Redesigning a nanobody interface against GrpE, edit by edit

The target is the nucleotide exchange factor GrpE from Sphingomonadaceae, or possibly one domain of it. GrpE proteins help the chaperone DnaK release its spent nucleotide. All the structures and binding outcomes described here come from computation; none has been measured at the bench.

Target sequence: MNHNDNPRKEYQTPANIVSDEKLDHETKMELLESWKADLQSMKDANAEGSEEDPDSAKREESLSDEMLLVNKAIETLQDKANN

The binder is a nanobody, a single antibody domain that recognises its target mainly through three loops, CDR1 to CDR3. Residues are numbered sequentially along each chain, not by an antibody scheme.

Starting nanobody: QVQLQESGGGLVQAGGSLRLSCAASGSTSSIKTMGWYRQAPGKEREFVAGINSDGITAYADSVKGRFTISRDNAKNTVYLQMNSLKPEDTAVYYCAVSRLFSRRVDIVFRYLRLYWGQGTQVTVSS

Backbone model:
């Protein structure tokens, strides 16, 4: 089994990956990049829905909010590496 | 590119022991985490045991106390000593490796990319 699970199942928020002292920097980045890729797939699938689903806009907003949290966590890690 | 070669599988009576080996070759200088999965017929592949480059281990609850994982970093080889084998241990056992490191070894196996071996059959008869 390659990578089938989304790290969101283990971590409630992307910030929890950043603060996890059991992970090295490279592993934190790979978890966040995996999370980001899964969210993009979900956003793409939601956008390709062939029906007018009133919940589609709500799902898009929720996925976009989560994506912002992932991107902020990535930025935080990159800032720590530069300091 | 990494190539993995498993060995040591076979047929054994319940209560017996087997030792599995997995030798990694090719681009092995970055392998940080090595371990084993198994898949019984009709079931999903499940984590068995893992070990990182610092020697920290993780085990599935079903094998704790019976199975021991170890590695030889110079040979890029991981071993699984399986004692007190039960019929429910019957499965194809797969070697898996990663360049990624965590002190929580199970995180690497659950959420991160792995390179897989071809598998070796273990059959435990009653």

In the modelled complex, the long CDR3 does most of the work. It lies against two helical stretches of the target, one around Glu10 and the other running from Glu26 to Leu31, and against the loop between them, which holds Lys22 and Asp24. This surface is rich in acidic residues, and the binder meets it with arginines: Arg99 forms salt bridges with the target's Glu26 and Glu30, and Arg104 forms one with Glu10. Between these charges sit larger side chains. The binder's Leu100 rests on Glu26 and Glu30, Leu112 on Glu30 and Leu31, and Tyr111 covers Asp5, Asn6, Pro7, Glu10 and Leu31 while hydrogen bonding to Glu10. Phe101 lies on Asp24, and its backbone hydrogen bonds to Thr27. From the framework, Arg45 and Trp116 touch the target's Met1.

The first variant carries Y111L, in the middle of the CDR3 contact with the first helix. Its predicted affinity increases, and it becomes the parent sequence. Tyr111 reached five target residues and hydrogen bonded to Glu10. Leu111 gives up that bond and the contact with Pro7, but still covers Asp5, Asn6, Glu10 and Leu31. The neighbouring binder residue Arg110 gains a salt bridge with Glu10, while Ile107 loses touch with Leu31. A plausible reading is that the smaller, nonpolar leucine leaves the acidic Glu10 freer to pair with arginine.

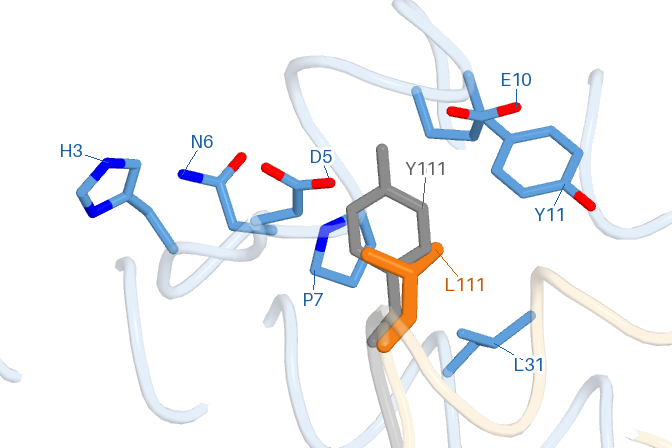
Y111L, with the old tyrosine in gray, the new leucine in orange and target residues including Asp5, Asn6, Glu10 and Leu31 in blue. Each close-up shows one of several predicted models, with close polar atoms joined by dashes; some don't hold up in repeat predictions, and the text doesn't count them.

The next variant combines L100H + L112V, both in CDR3 where it meets the second helix. By the score it is level with the parent sequence, which therefore stays in place. His100 keeps the contacts of Leu100 with the target's Glu26 and Glu30 and adds Thr27, including a hydrogen bond. Val112 keeps Glu30 but no longer reaches Leu31, and the binder's Arg99 loses its salt bridge with Glu30. The gains at one site may simply offset the losses elsewhere, though the pair cannot show what either edit does alone.

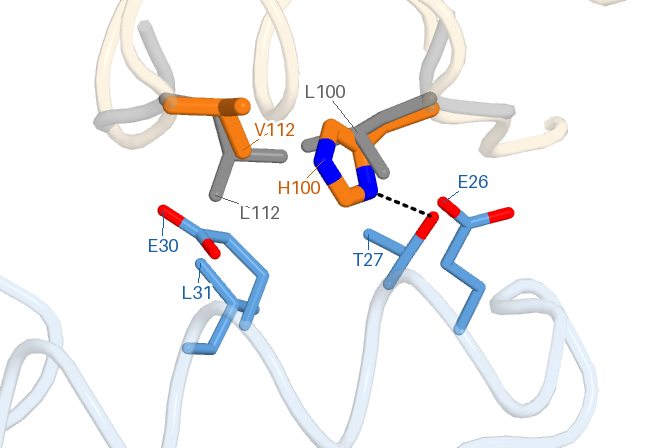
L100H + L112V, shown with the target's Glu26, Thr27, Glu30 and Leu31.

Then come L111N + L112Y, two adjacent CDR3 positions. This variant is far inferior by the computed score, and the parent sequence is retained. Leu111 had covered Asp5, Asn6, Glu10 and Leu31 of the target, and Leu112 had covered Glu30 and Leu31. With both replaced, the model finds no placement it can trust, so there are no new contacts to interpret. Polar Asn111 is probably a poor stand-in for leucine beside the nonpolar Leu31, but the share owed to Tyr112 is unknown.

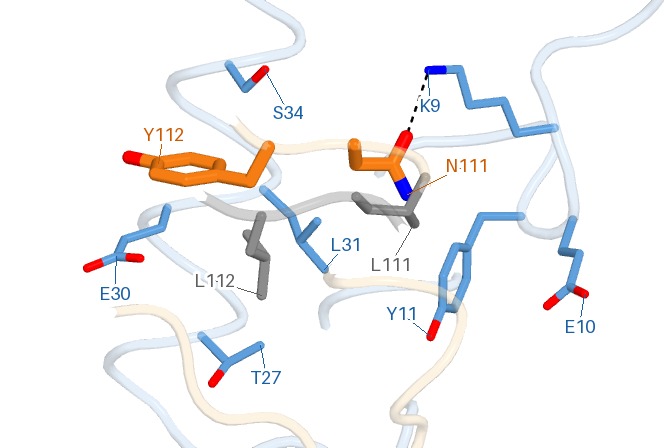
L111N + L112Y, shown with target residues including Glu10, Thr27, Glu30 and Leu31.

R104N + I107K changes two CDR3 residues that face the target's Glu10 and Lys22. Predicted affinity increases, and this variant becomes the parent sequence. Arg104 had a salt bridge with Glu10 and lay against Lys22; Asn104 makes only slight contact with Lys22. Ile107 had touched Glu10, whereas Lys107 touches Glu10 and Tyr11 and forms a salt bridge with Asp20. The whole pose shifts as well: the binder's Lys32, in CDR1, now pairs with Glu26, while Arg99 gives up its own bridge to that residue. One possible benefit is that neutral Asn104 no longer sets a positive charge against the target's positive Lys22. The two edits were made together, so neither can claim the gain.

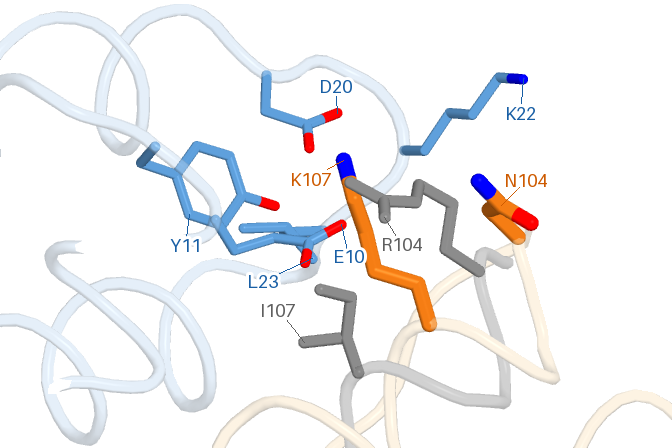
R104N + I107K, shown with the target's Glu10, Tyr11, Asp20, Lys22 and Leu23.

The following variant has F101H + R110K, again in CDR3. Predicted affinity decreases sharply, and the parent sequence is unchanged. His101 does what Phe101 did, lying on the target's Asp24 with its backbone hydrogen bonded to Thr27. Lys110 still touches Glu10 but loses the salt bridge that Arg110 made there, along with a backbone hydrogen bond to Asn6. Contacts from the binder's Lys107, Leu111 and Leu112 thin out too. The lost charge pairing with Glu10 may be part of the cause, though F101H cannot be cleared on this evidence.

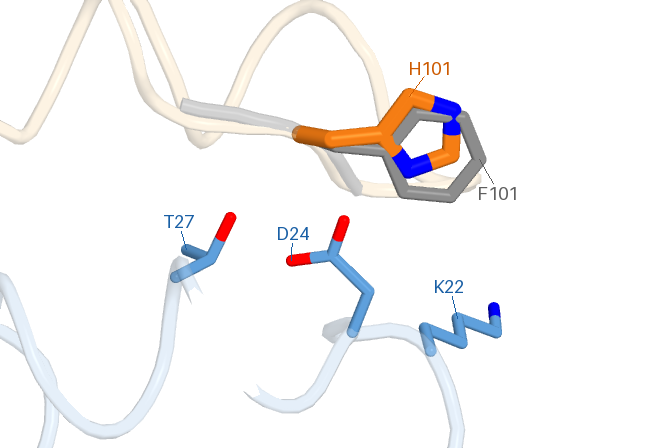
F101H, shown with the target's Lys22, Asp24 and Thr27.

K107I + L111Y puts back the starting residues at two CDR3 positions, now alongside Asn104. The variant is inferior by a wide margin in the computed ranking, so the parent sequence stands. Lys107 had paired with the target's Asp20 and touched Glu10 and Tyr11; Leu111 had covered Glu10, Tyr11 and Leu31. No dependable pose emerges for the variant, so its contacts cannot be compared. The return of the bulkier, more polar tyrosine is a plausible contributor, but the pair leaves this open.

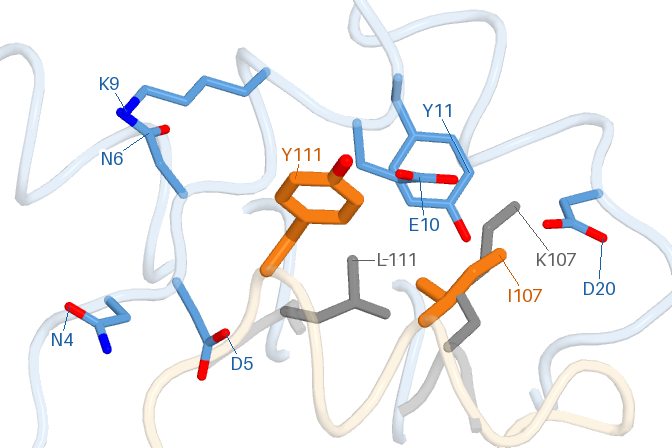
K107I + L111Y, shown with target residues including Asp5, Asn6, Glu10, Tyr11 and Asp20.

L100F is a single edit in CDR3, facing the second helix. Predicted affinity increases, and the variant becomes the parent sequence. Leu100 had been touching the target's Thr27 and Glu30; Phe100 covers both and Glu26 besides. The pose shifts again: the binder's Asn104 now hydrogen bonds to Lys22, and Lys107 adds a salt bridge with Glu10, while Arg99 loses its bridge to Glu30. The larger aromatic side chain probably helps by covering more of the helix.

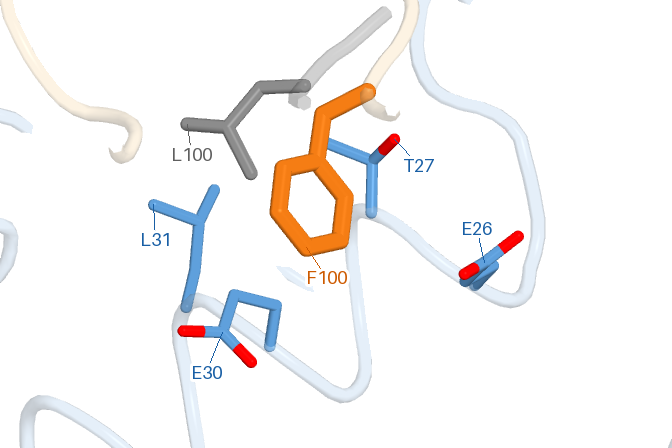
L100F, shown with the target's Glu26, Thr27, Glu30 and Leu31.

K32N + F101V pairs a CDR1 edit with one in CDR3. It is far inferior by the computed score, and the parent sequence remains. Lys32 had salt bridges with the target's Asp24 and Glu26, and Phe101 lay on Asp24 with its backbone bonded to Thr27. The variant settles into no reliable pose. Neutral Asn32 cannot replace lysine's charge pairing with two acids, which may explain part of the drop; the smaller Val101 may account for the rest.

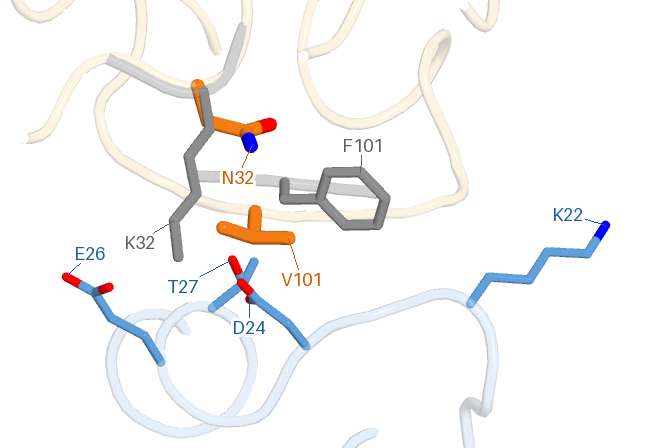
K32N + F101V, laid onto the parent's pose, with the target's Lys22, Asp24, Glu26 and Thr27.

F109D sits in CDR3 at a position with no steady contact to the target. Even so, predicted affinity falls steeply, and the parent sequence is kept. The variant yields no trustworthy pose, and since Phe109 was not touching the target, the contacts do not explain the result. Perhaps this large nonpolar side chain supports the loop from within, a role poorly suited to a charged aspartate.

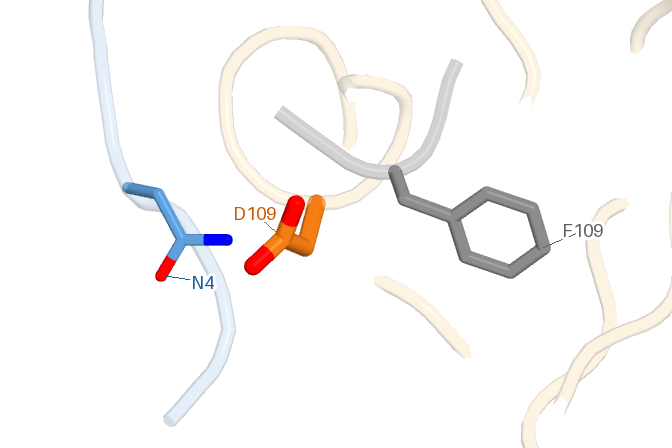
F109D, laid onto the parent's pose, with the target's Asn4.

R103E reverses a charge in CDR3, next to the loop between the target's helices. The computed score hardly moves, and the parent sequence is not replaced. Arg103's side chain had hydrogen bonded to the backbone of Glu21, and that bond is gone. Glu103 keeps the backbone-to-backbone hydrogen bond with Lys22 and still rests against that residue, although nearby Asn104 no longer does. The surviving backbone bond may matter more here than the side chain.

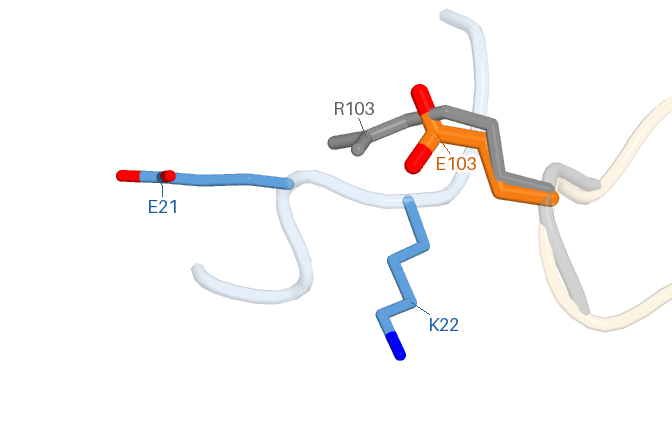
R103E, shown with the target's Glu21 and Lys22.

I56D + K107I joins a CDR2 edit to one in CDR3. Predicted affinity increases, and this variant becomes the parent sequence. Neither Ile56 nor Asp56 has a steady contact with the target. Lys107 had salt bridges with Glu10 and Asp20 and a hydrogen bond to Tyr11; Ile107 keeps only a contact with Glu10. Asn104 also loses its contacts with Lys22, while Arg110 comes to rest on Asp5. More contacts vanish than appear, so they do not account for the gain, and the pair does not show which edit brings it.

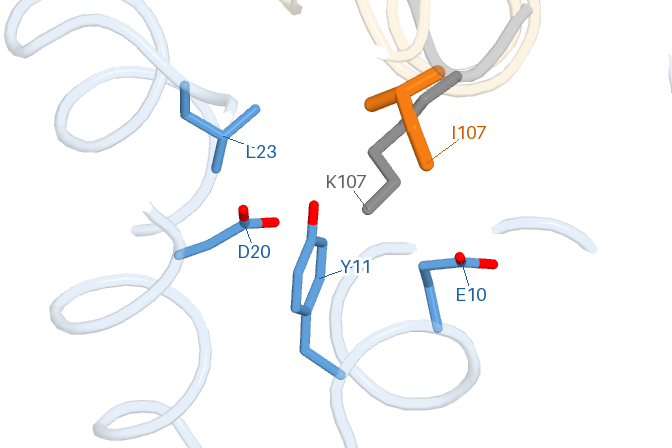
K107I, shown with the target's Glu10, Tyr11, Asp20 and Leu23.

F100N + L111K alters two CDR3 positions that touch different helices. The variant is far inferior by the computed score, leaving the parent sequence as it was. Phe100 had covered the target's Glu26, Thr27 and Glu30, and Leu111 had covered Asp5, Asn6, Glu10 and Leu31. Now no pose can be relied on. Replacing two nonpolar side chains with polar ones probably costs too much contact, even though a lysine at 111 would have acids nearby.

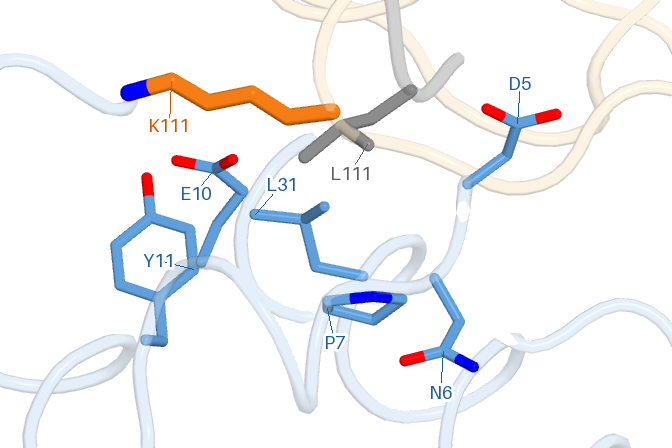
L111K, shown with target residues including Asp5, Asn6, Glu10 and Leu31.

L111Y is made here on its own. Predicted affinity decreases greatly, and the parent sequence holds. Tyr111 touches everything Leu111 did, adds the target's Pro7 and hydrogen bonds to Glu10. On contacts alone it looks at least as good, so they do not explain the drop. The bulkier side chain may fit at some cost that a contact list does not show.

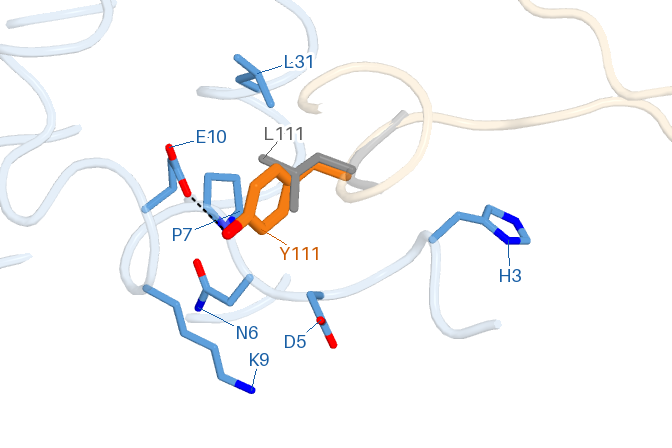
L111Y, shown with target residues including Asp5, Asn6, Pro7, Glu10 and Leu31.

R110T + L111Y adds a second edit beside that tyrosine. It too ranks far below the parent sequence in the computed comparison, and is not carried forward. Arg110 had salt bridges with the target's Asp5 and Glu10; Thr110, short and uncharged, only grazes His3 and Asp5. Tyr111 covers the same five residues as before, this time without the hydrogen bond to Glu10. Losing the salt bridges probably does not help, but L111Y alone already gives a large drop, so the effect of R110T stays unresolved.

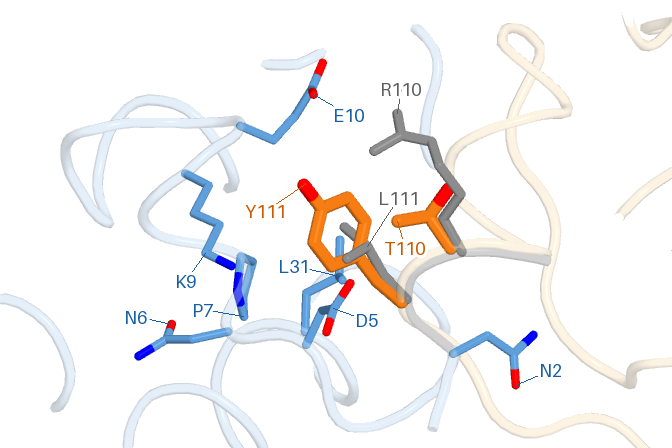
R110T + L111Y, shown with target residues including Asp5, Asn6, Pro7, Glu10 and Leu31.

F100L + L111G trims both of the nonpolar CDR3 positions. Predicted affinity drops heavily, and the parent sequence stays. Phe100 had lain across Glu26, Thr27 and Glu30 of the target, and Leu111 across Asp5, Asn6, Glu10 and Leu31. The model offers no firm pose for the variant. Glycine has no side chain with which to cover the first helix, a likely contributor, although the two edits are not separated.

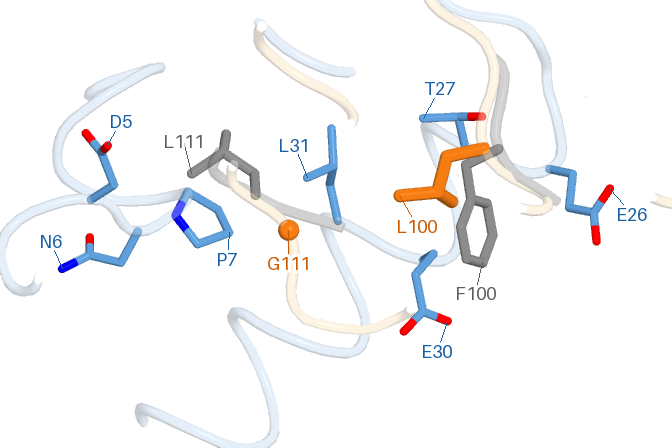
F100L + L111G, laid onto the parent's pose, with target residues including Asp5, Asn6, Glu26, Thr27 and Glu30.

F100E places an acid in CDR3 against the second helix. The variant is far inferior by the computed score, and the parent sequence is retained. Phe100 had covered Glu26, Thr27 and Glu30; with Glu100 the pose is no longer dependable. Since two of those three target residues are acidic, repulsion between like charges is a likely reason.

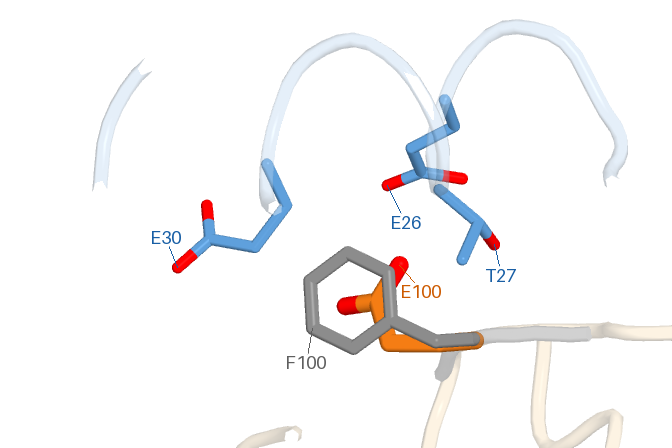
F100E, laid onto the parent's pose, with the target's Glu26, Thr27 and Glu30.

The overall best is the variant that introduced I56D + K107I. It differs from the starting design by I56D + L100F + R104N + Y111L, with position 107 back to its original isoleucine. Its predicted affinity is far higher than that of the starting design, and its modelled interface is confident.

Best design: QVQLQESGGGLVQAGGSLRLSCAASGSTSSIKTMGWYRQAPGKEREFVAGINSDGDTAYADSVKGRFTISRDNAKNTVYLQMNSLKPEDTAVYYCAVSRFFSRNVDIVFRLLRLYWGQGTQVTVSS

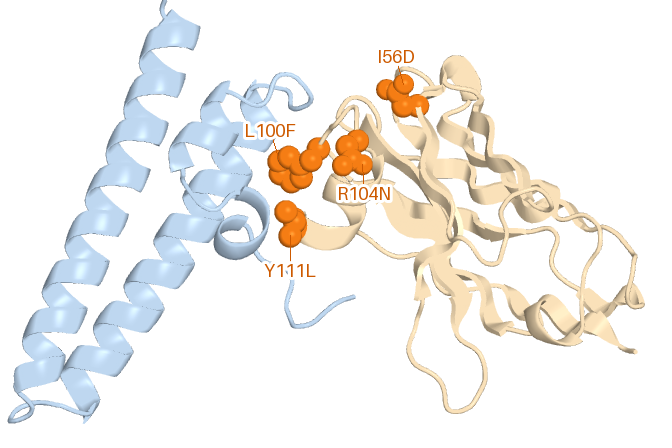
The whole complex of the best design, with the target in pale blue, the binder in pale orange and the side chains that differ from the start as orange spheres.

Taken together, the predictions favor a binder that sets nonpolar side chains between well-placed positive charges on this acidic surface. Position 100 wants a large aromatic: phenylalanine is favored over leucine, and glutamate, tested alone, is strongly disfavored beside Glu26 and Glu30. Position 111 wants leucine. Tyrosine there is strongly disfavored even by itself, and asparagine, lysine and glycine all fared badly, though only in pairs.

Positive charge appears useful at Lys32, near Asp24 and Glu26, and at Arg110, near Asp5 and Glu10. Every variant that changed either one fell far behind, but always with a second edit. Arg99, which pairs with Glu26 in the best design, was never varied. Phe101 is also best left alone on present evidence, with the same caution about paired edits. At 103 the side chain seems to matter less, as long as the backbone bond to Lys22 survives.

Some positions remain open. Asn104 came in with a favored pair, as did Asp56, which has no steady contact. Position 107 was favored first as lysine and later as isoleucine, each time with a partner. Above all, the predictions warn against an acid facing Glu26 and Glu30, against polar or missing side chains where the nonpolar contacts lie, and against disturbing Phe109, which matters in the model without steadily touching the target.